Designing a minibinder against a dihydrodipicolinate reductase N-terminal domain-containing protein

A tryptophan on a β-strand is the landmark of this site on the target, a dihydrodipicolinate reductase N-terminal domain-containing protein. Around it, helices and loops offer a mix of greasy and charged side chains. The binder has 88 residues and three helices. Every structure and outcome here is computed, and none has been measured in a laboratory.

Target sequence: MVGFNRTKVIQWATGSMGRTSMRMVLDHDEMDLVGALVYSDRKAGLDLGEIAKRPETGIKTTRSKADIMAVEADVVIHMPRITLPYEAMVPDVIALLESGKNVISTAGFHWPEAQGEAYANALKEAAIKGGATLAGVGVNPGLVAERLIMSAAAMSVDINEISLFETVDASAMTSGAFVFDLMGLGSDPAKVDIRKGPLAELYSALFSEIFYYCAHHFGSKIAKITPDHKLTLAPKDIHLIPGVIKKGSVAATEWFWTARLENGTDIVLSIIWTADTALHESDKQGHWMLKIKGRPNITMTLDISEPDPDKPPSRALTDAVCAVAINAVPDVIAAPPGLFAFAPIGLGKVKS

Starting binder: GDDAEESMESVLPIMRNLKSVVKDFKKNGVQEIEAFVFAVLMELLRQRFDKLKKEGGGDSKEMKELRKEIKKLFEAFNELAEEADEKE

Predicted structure:
């Protein structure tokens, strides 16, 4: 149909998640994939269809950021690997915004105000200058706390705590160096302190955006963020693919952060890595367990699964993250220039 | 420097550990959550190396060899990401 307004999409970064996003765009009946930035020489100059395992498009990937800035497009789906320092991606995002392109990122930018006023203002000013909108999206961060918990809070009053627990089942992992040496499973509990280190630092930066988002929508401010951890000991020997976790050694590690709001409400975010999910209480079941302490109390669980038995189960989470980004495109394009975040459906009542 | 000054001993254990992890991933495959954590730790390795280089070690033969080893590790990880994509 001549004159049908199709959305022109650029893919920025083409790792596993980025190629999944490209496939979703290529399969989408209202979108055109018009360019892709790649970081390696091996991937440069390939047809967009070739890299995405789809029919040829006649359009090639590029390593040239300048060439991407020159492409006419409505939105960039921005999916590089998240790195430290957290602000390392800001110059590219600023350039994209100033070139007049909306940016939807899965690598951060969920609530830029959490990183400080100067950080958020630089991004906002670039967006306004380019007449464009920036949104950070994803499942966690991006959706499970900000949109699911915070929307469910509309069913409760006198809320004194909200919490999110993510459970990573490490029982099928195959790397002993990863499971035992990096993650600390099987170690002496007296010698393990996982609250410090680069993983805790990265999670703290990501989770701060969730905390500030929630505080904003509760009409309050963060008074303090307290990191902590919890270890679960093996009640008996646990046999994993890479080796044995001996009785009495660490079988699970949990990082959690508590943000105390000035009004006394707590926001708790937790990630648990476990060798055996059966070791844990029922209130930590499911991949995400979402809880509200208020009147009434609310508990929700969220699991996602792969529908194709011939595909890896891990494809489900990749698809979910990419779907959130693709489905956000109409809302981000329609938003005023600046920073954009989806609001909760309604707001719960915290104790004042 | 002070307590935050980097030395070869702040870099070598991390690099050794990551090399062992890459070897396991090549042998057995890698899940996305494992790849995420690994990428964060590679970024830590880069940061510690850059600090060590800045603080007066950047031109030694030992530092040049360390940089080469870190570069090999990054390349090995990128190859793993491409191999995982072939399962699609």
């Amino acid at each position: 149909m001549v004159g049908f307004n199709r959305t022109k999409v650029i893919q920025w970064a083409t790792g596993s998640m980025g190629r999944t996003s490209m496939r979703m765009v290529l399969d989408h009946d209202e979108m055109d994939l018009v360019g892709a930035l790649v970081y390696s020489d091996r991937k440069a100059g390939l047809d967009l269809g070739e890299i995405a395992k789809r029919p040829e498009t006649g359009i090639k990937t590029t390593r040239s950021k300048a060439d991407i800035m020159a492409v006419e497009a409505d939105v960039v789906i921005h999916m590089p690997r998240i790195t430290l320092p957290y602000e390392a991606m800001v110059p590219d995002v600023i350039a994209l915004l100033e070139s007049g392109k909306n940016v939807i990122s899965t690598a951060g930018f969920h609530w830029p105000e959490a990183q400080g006023e100067a950080y958020a203002n630089a991004l906002k000013e670039a967006a306004i200058k380019g007449g464009a909108t920036l949104a950070g999206v994803g499942v966690n961060p991006g959706l499970v706390a900000e949109r699911l918990i915070m929307s469910a809070a509309a069913m409760s009053v006198d809320i004194n705590e909200i919490s999110l627990f993510e459970t990573v089942d490490a029982s099928a992992m195959t790397s002993g160096a990863f499971v035992f040496d990096l993650m600390g499973l099987g170690s002496d509990p007296a010698k393990v302190d996982i609250r410090k280190g680069p993983l805790a630092e990265l999670y703290s930066a990501l989770f701060s955006e969730i905390f500030y988002y929630c505080a904003h929508h509760f009409g309050s401010k963060i008074a303090k963020i307290t990191p902590d951890h919890k270890l679960t000991l093996a009640p008996k020997d646990i046999h994993l693919i890479p080796g044995v976790i001996k009785k009495g050694s660490v079988a699970a590690t949990e990082w959690f952060w508590t943000a105390r709001l000035e009004n006394g409400t707590d926001i708790v975010l937790s990630i648990i890595w476990t060798a055996d999910t059966a070791l844990h209480e029922s209130d930590k079941q499911g991949h995400w367990m979402l809880k509200i302490k208020g009147r009434p109390n609310i508990t929700m669980t969220l699991d996602i699964s792969e529908p194709d038995p011939d595909k890896p189960p891990s494809r489900a989470l990749t698809d979910a993250v990419c779907a959130v980004a693709i489905n956000a495109v109409p809302d981000v394009i329609a938003a005023p220039p600046g920073l954009f975040a989806f609001a909760p459906i309604g707001l719960g009542k915290v104790k004042s | 420097g002070d307590d935050a000054e980097e030395s070869m001993e702040s870099v070598l254990p991390i690099m050794r550990n990551l090399k062992s992890v890459v070897k396991d991933f090549k042998k057995n495959g890698v899940q996305e959550i494992e790849a995420f954590v690994f990428a964060v730790l590679m970024e830590l390795l880069r940061q510690r190396f850059d600090k060590l280089k800045k603080e007066g070690g950047g031109d030694s033969k030992e530092m040049k060899e360390l940089r080469k080893e870190i570069k090999k590790l990054f390349e090995a990880f990128n190859e793993l990401a491409e191999e995982a994509d072939e399962k699609e």

Each trial mutates the incumbent, the best design so far, and is judged against it.

Trial 1. Q: What happens with Asn28Phe in the binder's first helix and Phe77Tyr in its third? A: The pair is predicted to be deleterious, and the starting design stays. In that design, Asn28 rests against target Thr174 and Phe77 against target Arg81. The variant cannot be placed reliably, so its contacts are unknown. Either the new ring or the added hydroxyl may fit poorly.

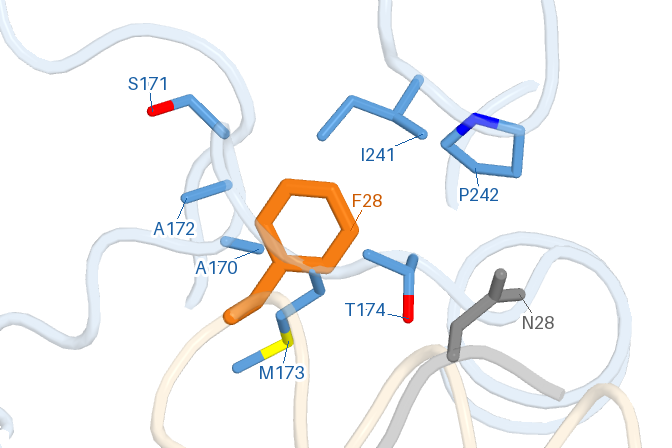
Asn28Phe, overlaid on the earlier pose near target Met173 and Thr174, with the old side chain gray, the new one orange and target residues blue. Dashes in these pictures mark polar contacts in a single prediction; the text follows the consensus of the predictions, so the two can differ.

Trial 2. Q: How does the binder fare with Gln31Leu in a loop and Glu34Ala in the second helix? A: A deleterious effect is predicted, so neither is kept. Gln31 only grazes target Ala172 and Met173, while Glu34 lies against target Met173 and Phe178. Alanine's short reach could be the problem, but the mutations come together and no dependable pose emerges.

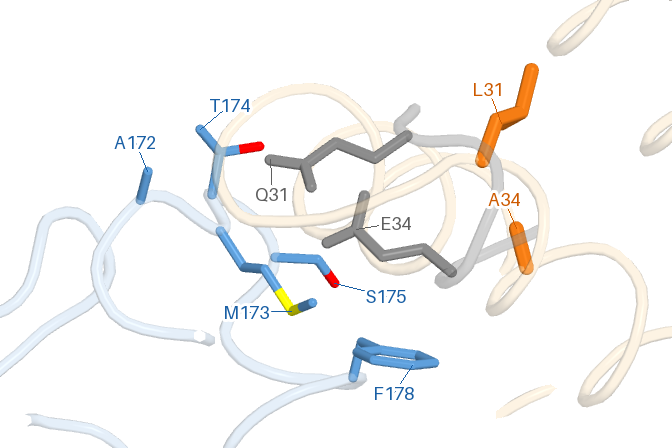
Gln31Leu and Glu34Ala, overlaid on the earlier pose near target Ala172, Met173 and Phe178.

Trial 3. Q: What comes of Ala39Ile and Glu43Met, both in the second helix? A: They are predicted to be neutral, and the incumbent stands. The binder shifts: position 39 loses target Arg81, and position 43 trades target Thr83 for Pro198 and Glu201. Gains and losses elsewhere may cancel, leaving no net return on the greasier side chains.

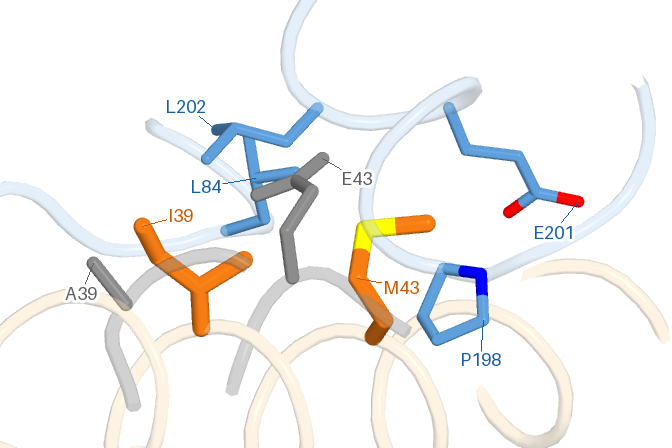
Ala39Ile and Glu43Met near target Leu84, Pro198 and Glu201, with the old binder overlaid on the new pose.

Trial 4. Q: What does Asp85Ser do, late in the third helix? A: It is predicted to be neutral and is not adopted. Aspartate forms a salt bridge with target Arg19, whereas serine makes a hydrogen bond to it. An uncharged polar partner seems to be enough in this pose.

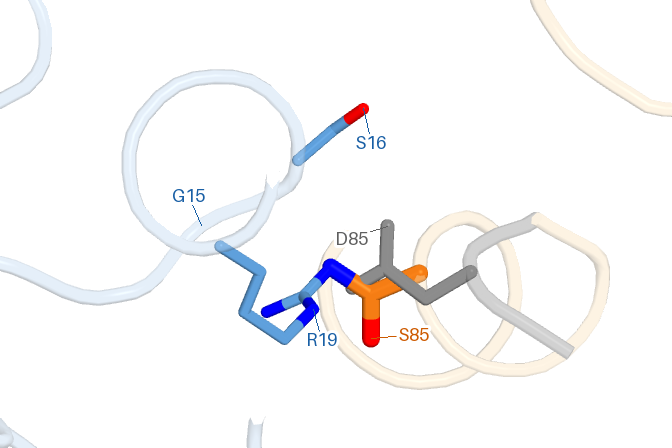
Asp85Ser beside target Ser16 and Arg19.

Trial 5. Q: What about Gln31His, in the loop before the second helix? A: The prediction is neutral, so glutamine remains. A glancing touch on target Ala172 and Met173 becomes an equally faint one on target Ser314. Neither side chain engages much, which may explain the tolerance.

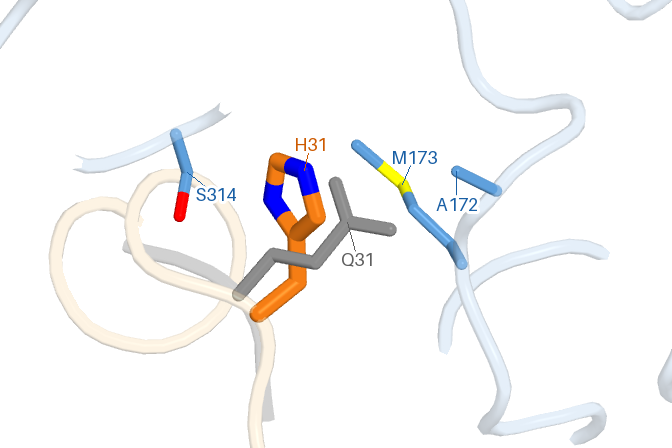
Gln31His near target Ala172, Met173 and Ser314.

Trial 6. Q: How does Glu88His play out at the binder's last residue? A: This mutation is predicted to be neutral and is set aside. Glutamate makes a salt bridge with target Arg23 and a backbone hydrogen bond to target Lys311. Histidine instead leans on target Pro312, suggesting that the terminal charge pair is replaceable.

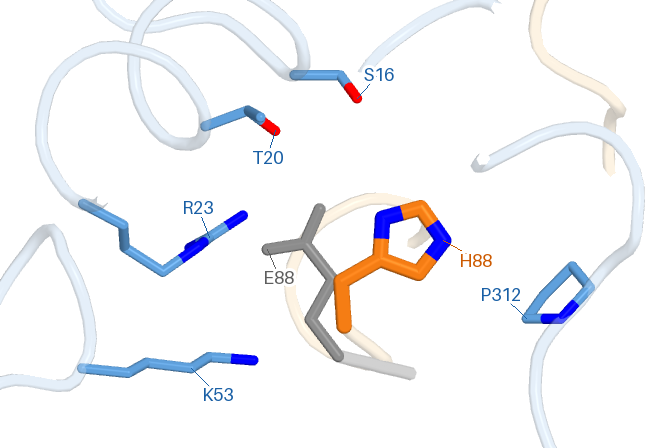
Glu88His near target Arg23 and Pro312.

Trial 7. Q: What follows from Val37Trp in the second helix and Glu82Asp in the third? A: Together they are predicted to be beneficial, and the variant becomes the incumbent. Valine touches target Phe178, Leu199 and Trp273. In a shifted pose, tryptophan keeps Trp273 and spans the target's strand residues Glu166, Val168 and Ile271, a surface that plausibly suits its broad ring. Position 82 exchanges a salt bridge to target Arg42 for bridges to target Lys43 and Arg81. Either mutation could supply the gain.

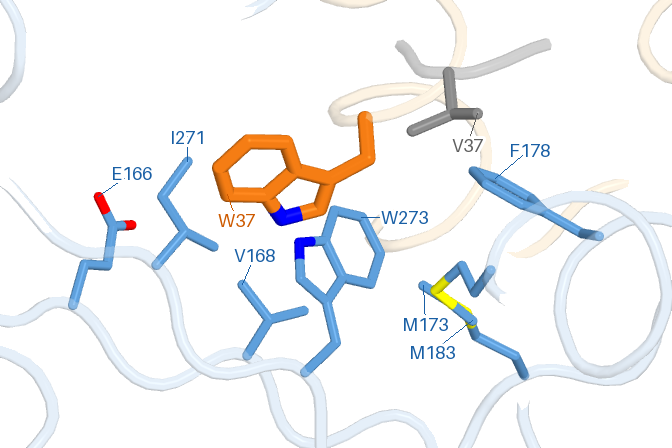
Val37Trp among target Glu166, Val168, Ile271 and Trp273.

Trial 8. Q: What is the effect of Trp37Phe in the second helix with Lys71Glu in the third? A: The pair is predicted to be strongly deleterious and is dropped. The pose moves, and phenylalanine sits against target Phe178, Met183, Leu199 and Trp273, much as valine does, missing the other strand residues. Position 71 also loses target Leu84. Tryptophan's reach may matter more than aromatic character alone, though the charge reversal could share the blame.

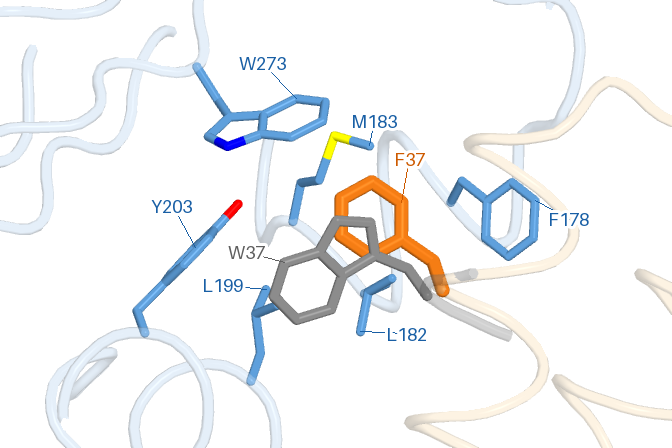
Trp37Phe near target Phe178, Met183, Leu199 and Trp273, with the old binder overlaid on the new pose.

Trial 9. Q: What happens when Phe36Arg, in the second helix, accompanies Glu88His? A: The combination is predicted to be beneficial, and both mutations are carried forward. Like phenylalanine, arginine lies against target Leu317, but its polar tip adds a hydrogen bond to target Thr318. Position 88 goes from brushing target Ser16 and Lys53 to a backbone hydrogen bond with Lys53. Trial 6 hints that arginine contributes more, but its different pose leaves the credit uncertain.

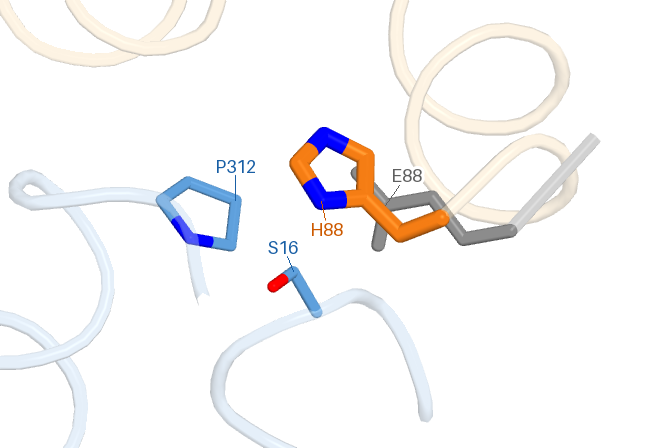
Glu88His near target Ser16 and Pro312.

Trial 10. Q: How is Leu44Glu received in the second helix? A: A strongly deleterious effect is predicted, so leucine stays. It nestles among target Leu202, Tyr203, Ala205 and Leu206, while the glutamate variant has no trustworthy pose. Burying a charge in this largely hydrophobic patch is probably costly.

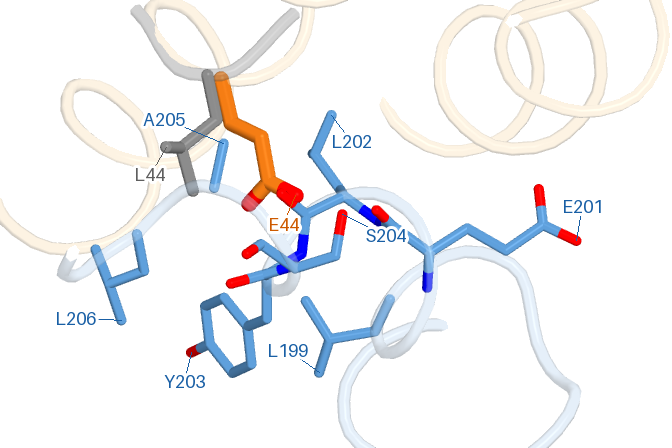
Leu44Glu, overlaid on the earlier pose near target Leu202, Tyr203, Ala205 and Leu206.

Trial 11. Q: What does Arg36Gly do in the same helix? A: It is predicted to be strongly deleterious, and arginine is retained. Glycine gives up both the packing on target Leu317 and the hydrogen bond to target Thr318, and binder Leu44 loses target Tyr203. Phenylalanine and arginine both supply bulk that glycine lacks, and glycine's flexibility may also loosen the helix.

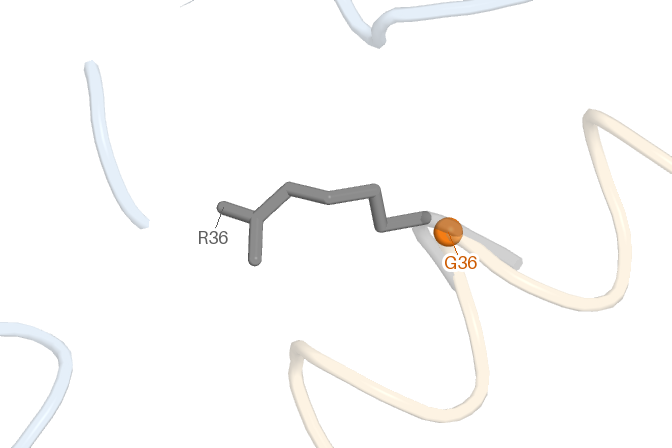
Arg36Gly, with the old binder overlaid on the new pose and no target residue near enough to draw.

Trial 12. Q: What results from Leu18Val in the first helix? A: The prediction is strongly deleterious, leaving the incumbent in place. Leucine only skims target Leu182 and valine makes no lasting contact, which hardly explains so large a cost. Binder Glu34 and Leu41 both lose target Phe178, however, so Leu18 may help hold the binder's helices in position.

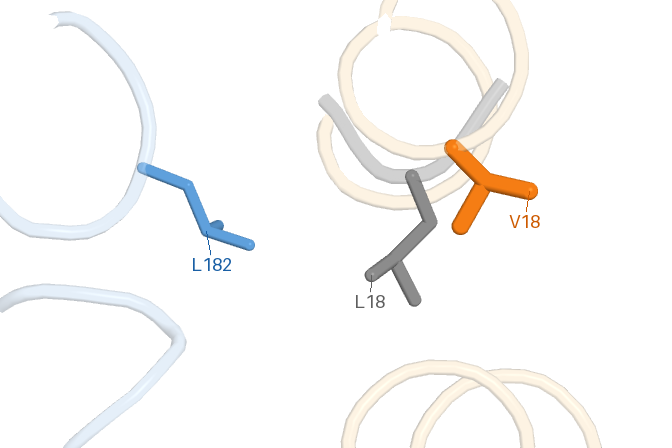
Leu18Val near target Leu182.

Trial 13. Q: And what of Asn17Leu, one position earlier? A: It is predicted to be beneficial and joins the incumbent. Asparagine touches target Leu182, while leucine covers both Leu182 and Asp181. This lone mutation earns the credit, probably because a nonpolar side chain suits the target's leucine better than an amide does.

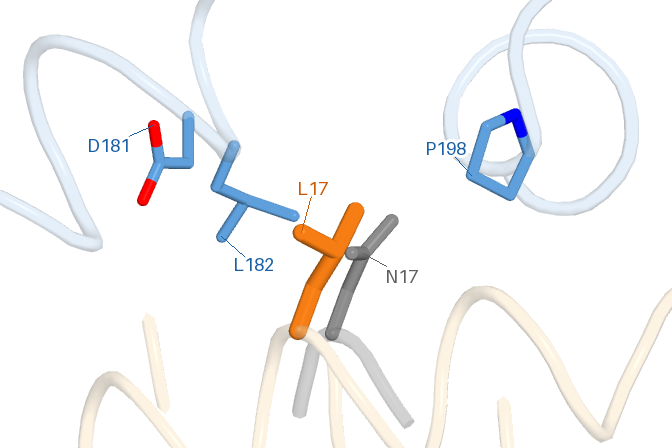
Asn17Leu beside target Asp181 and Leu182.

Trial 14. Q: How do Ile33Thr in the second helix and His88Arg at the terminus fare? A: The predicted effect is neutral, and neither is adopted. Isoleucine packs against target Val168 and Met173, which threonine merely brushes. Arginine loses the backbone hydrogen bond to target Lys53. Both positions seem forgiving, although the pairing could hide opposing effects.

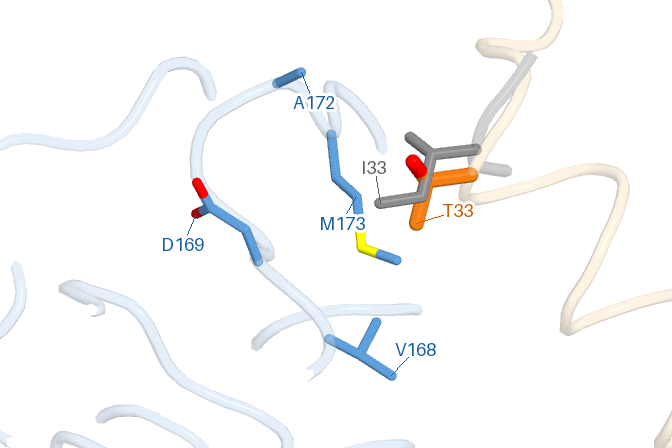
Ile33Thr near target Val168, Asp169 and Met173.

Trial 15. Q: What comes of Val21Met in the first helix with Val40Leu in the second? A: They are predicted to be strongly deleterious, so both valines remain. Methionine keeps valine's partners, target Ala177 and Phe178. Position 40 goes from grazing target Leu206 to pressing on it and Leu202. Yet the binder shifts, and its Ile14 loses target Pro198 and Leu202. Extra bulk at either position may push the helices out of place.

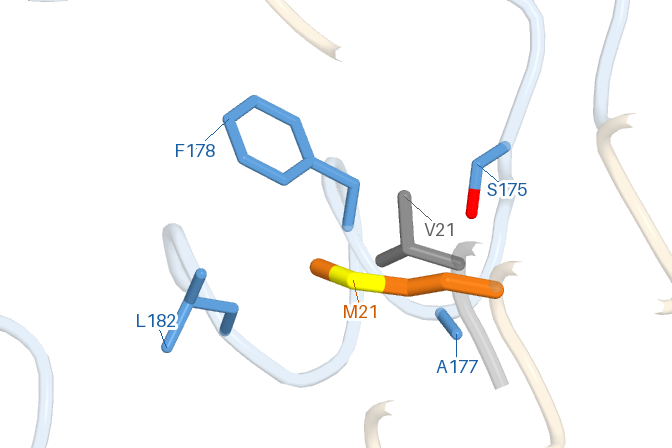
Val21Met near target Ala177, Phe178 and Leu182.

The best design is the one from trial 13, carrying Asn17Leu, Phe36Arg, Val37Trp, Glu82Asp and Glu88His. It is predicted to bind far better than the starting design, and its interface is modelled with confidence.

Final binder: GDDAEESMESVLPIMRLLKSVVKDFKKNGVQEIEARWFAVLMELLRQRFDKLKKEGGGDSKEMKELRKEIKKLFEAFNELADEADEKH

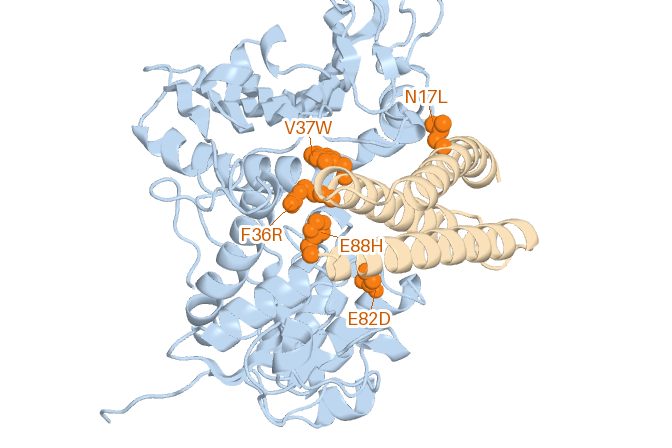
The final complex, with the target pale blue, the binder pale orange and side chains that differ from the start as orange spheres.

What does this target want from a binder? The predictions favor a hydrophobic center: tryptophan at binder position 37 across target Val168, Ile271 and Trp273, leucine at 44 against target Leu202 to Leu206, and leucine at 17 beside target Leu182. They also favor keeping Leu18, perhaps as internal support. Position 36 seems to need a substantial side chain against target Leu317, and the best design has arginine there.

Around that center, the final model places binder Asp82, Asp85 and Glu86 against a basic patch formed by target Arg19, Arg42, Lys43 and Arg81, though serine is tolerated at 85 in the starting pose. Binder positions 31 and 88 appear permissive.

The predictions most clearly disfavor glutamate at binder position 44, glycine at 36 and valine at 18. Paired mutations add less certain warnings against shrinking Trp37 or Glu34, reversing the charge of Lys71, and enlarging Val21, Asn28, Val40 or Phe77.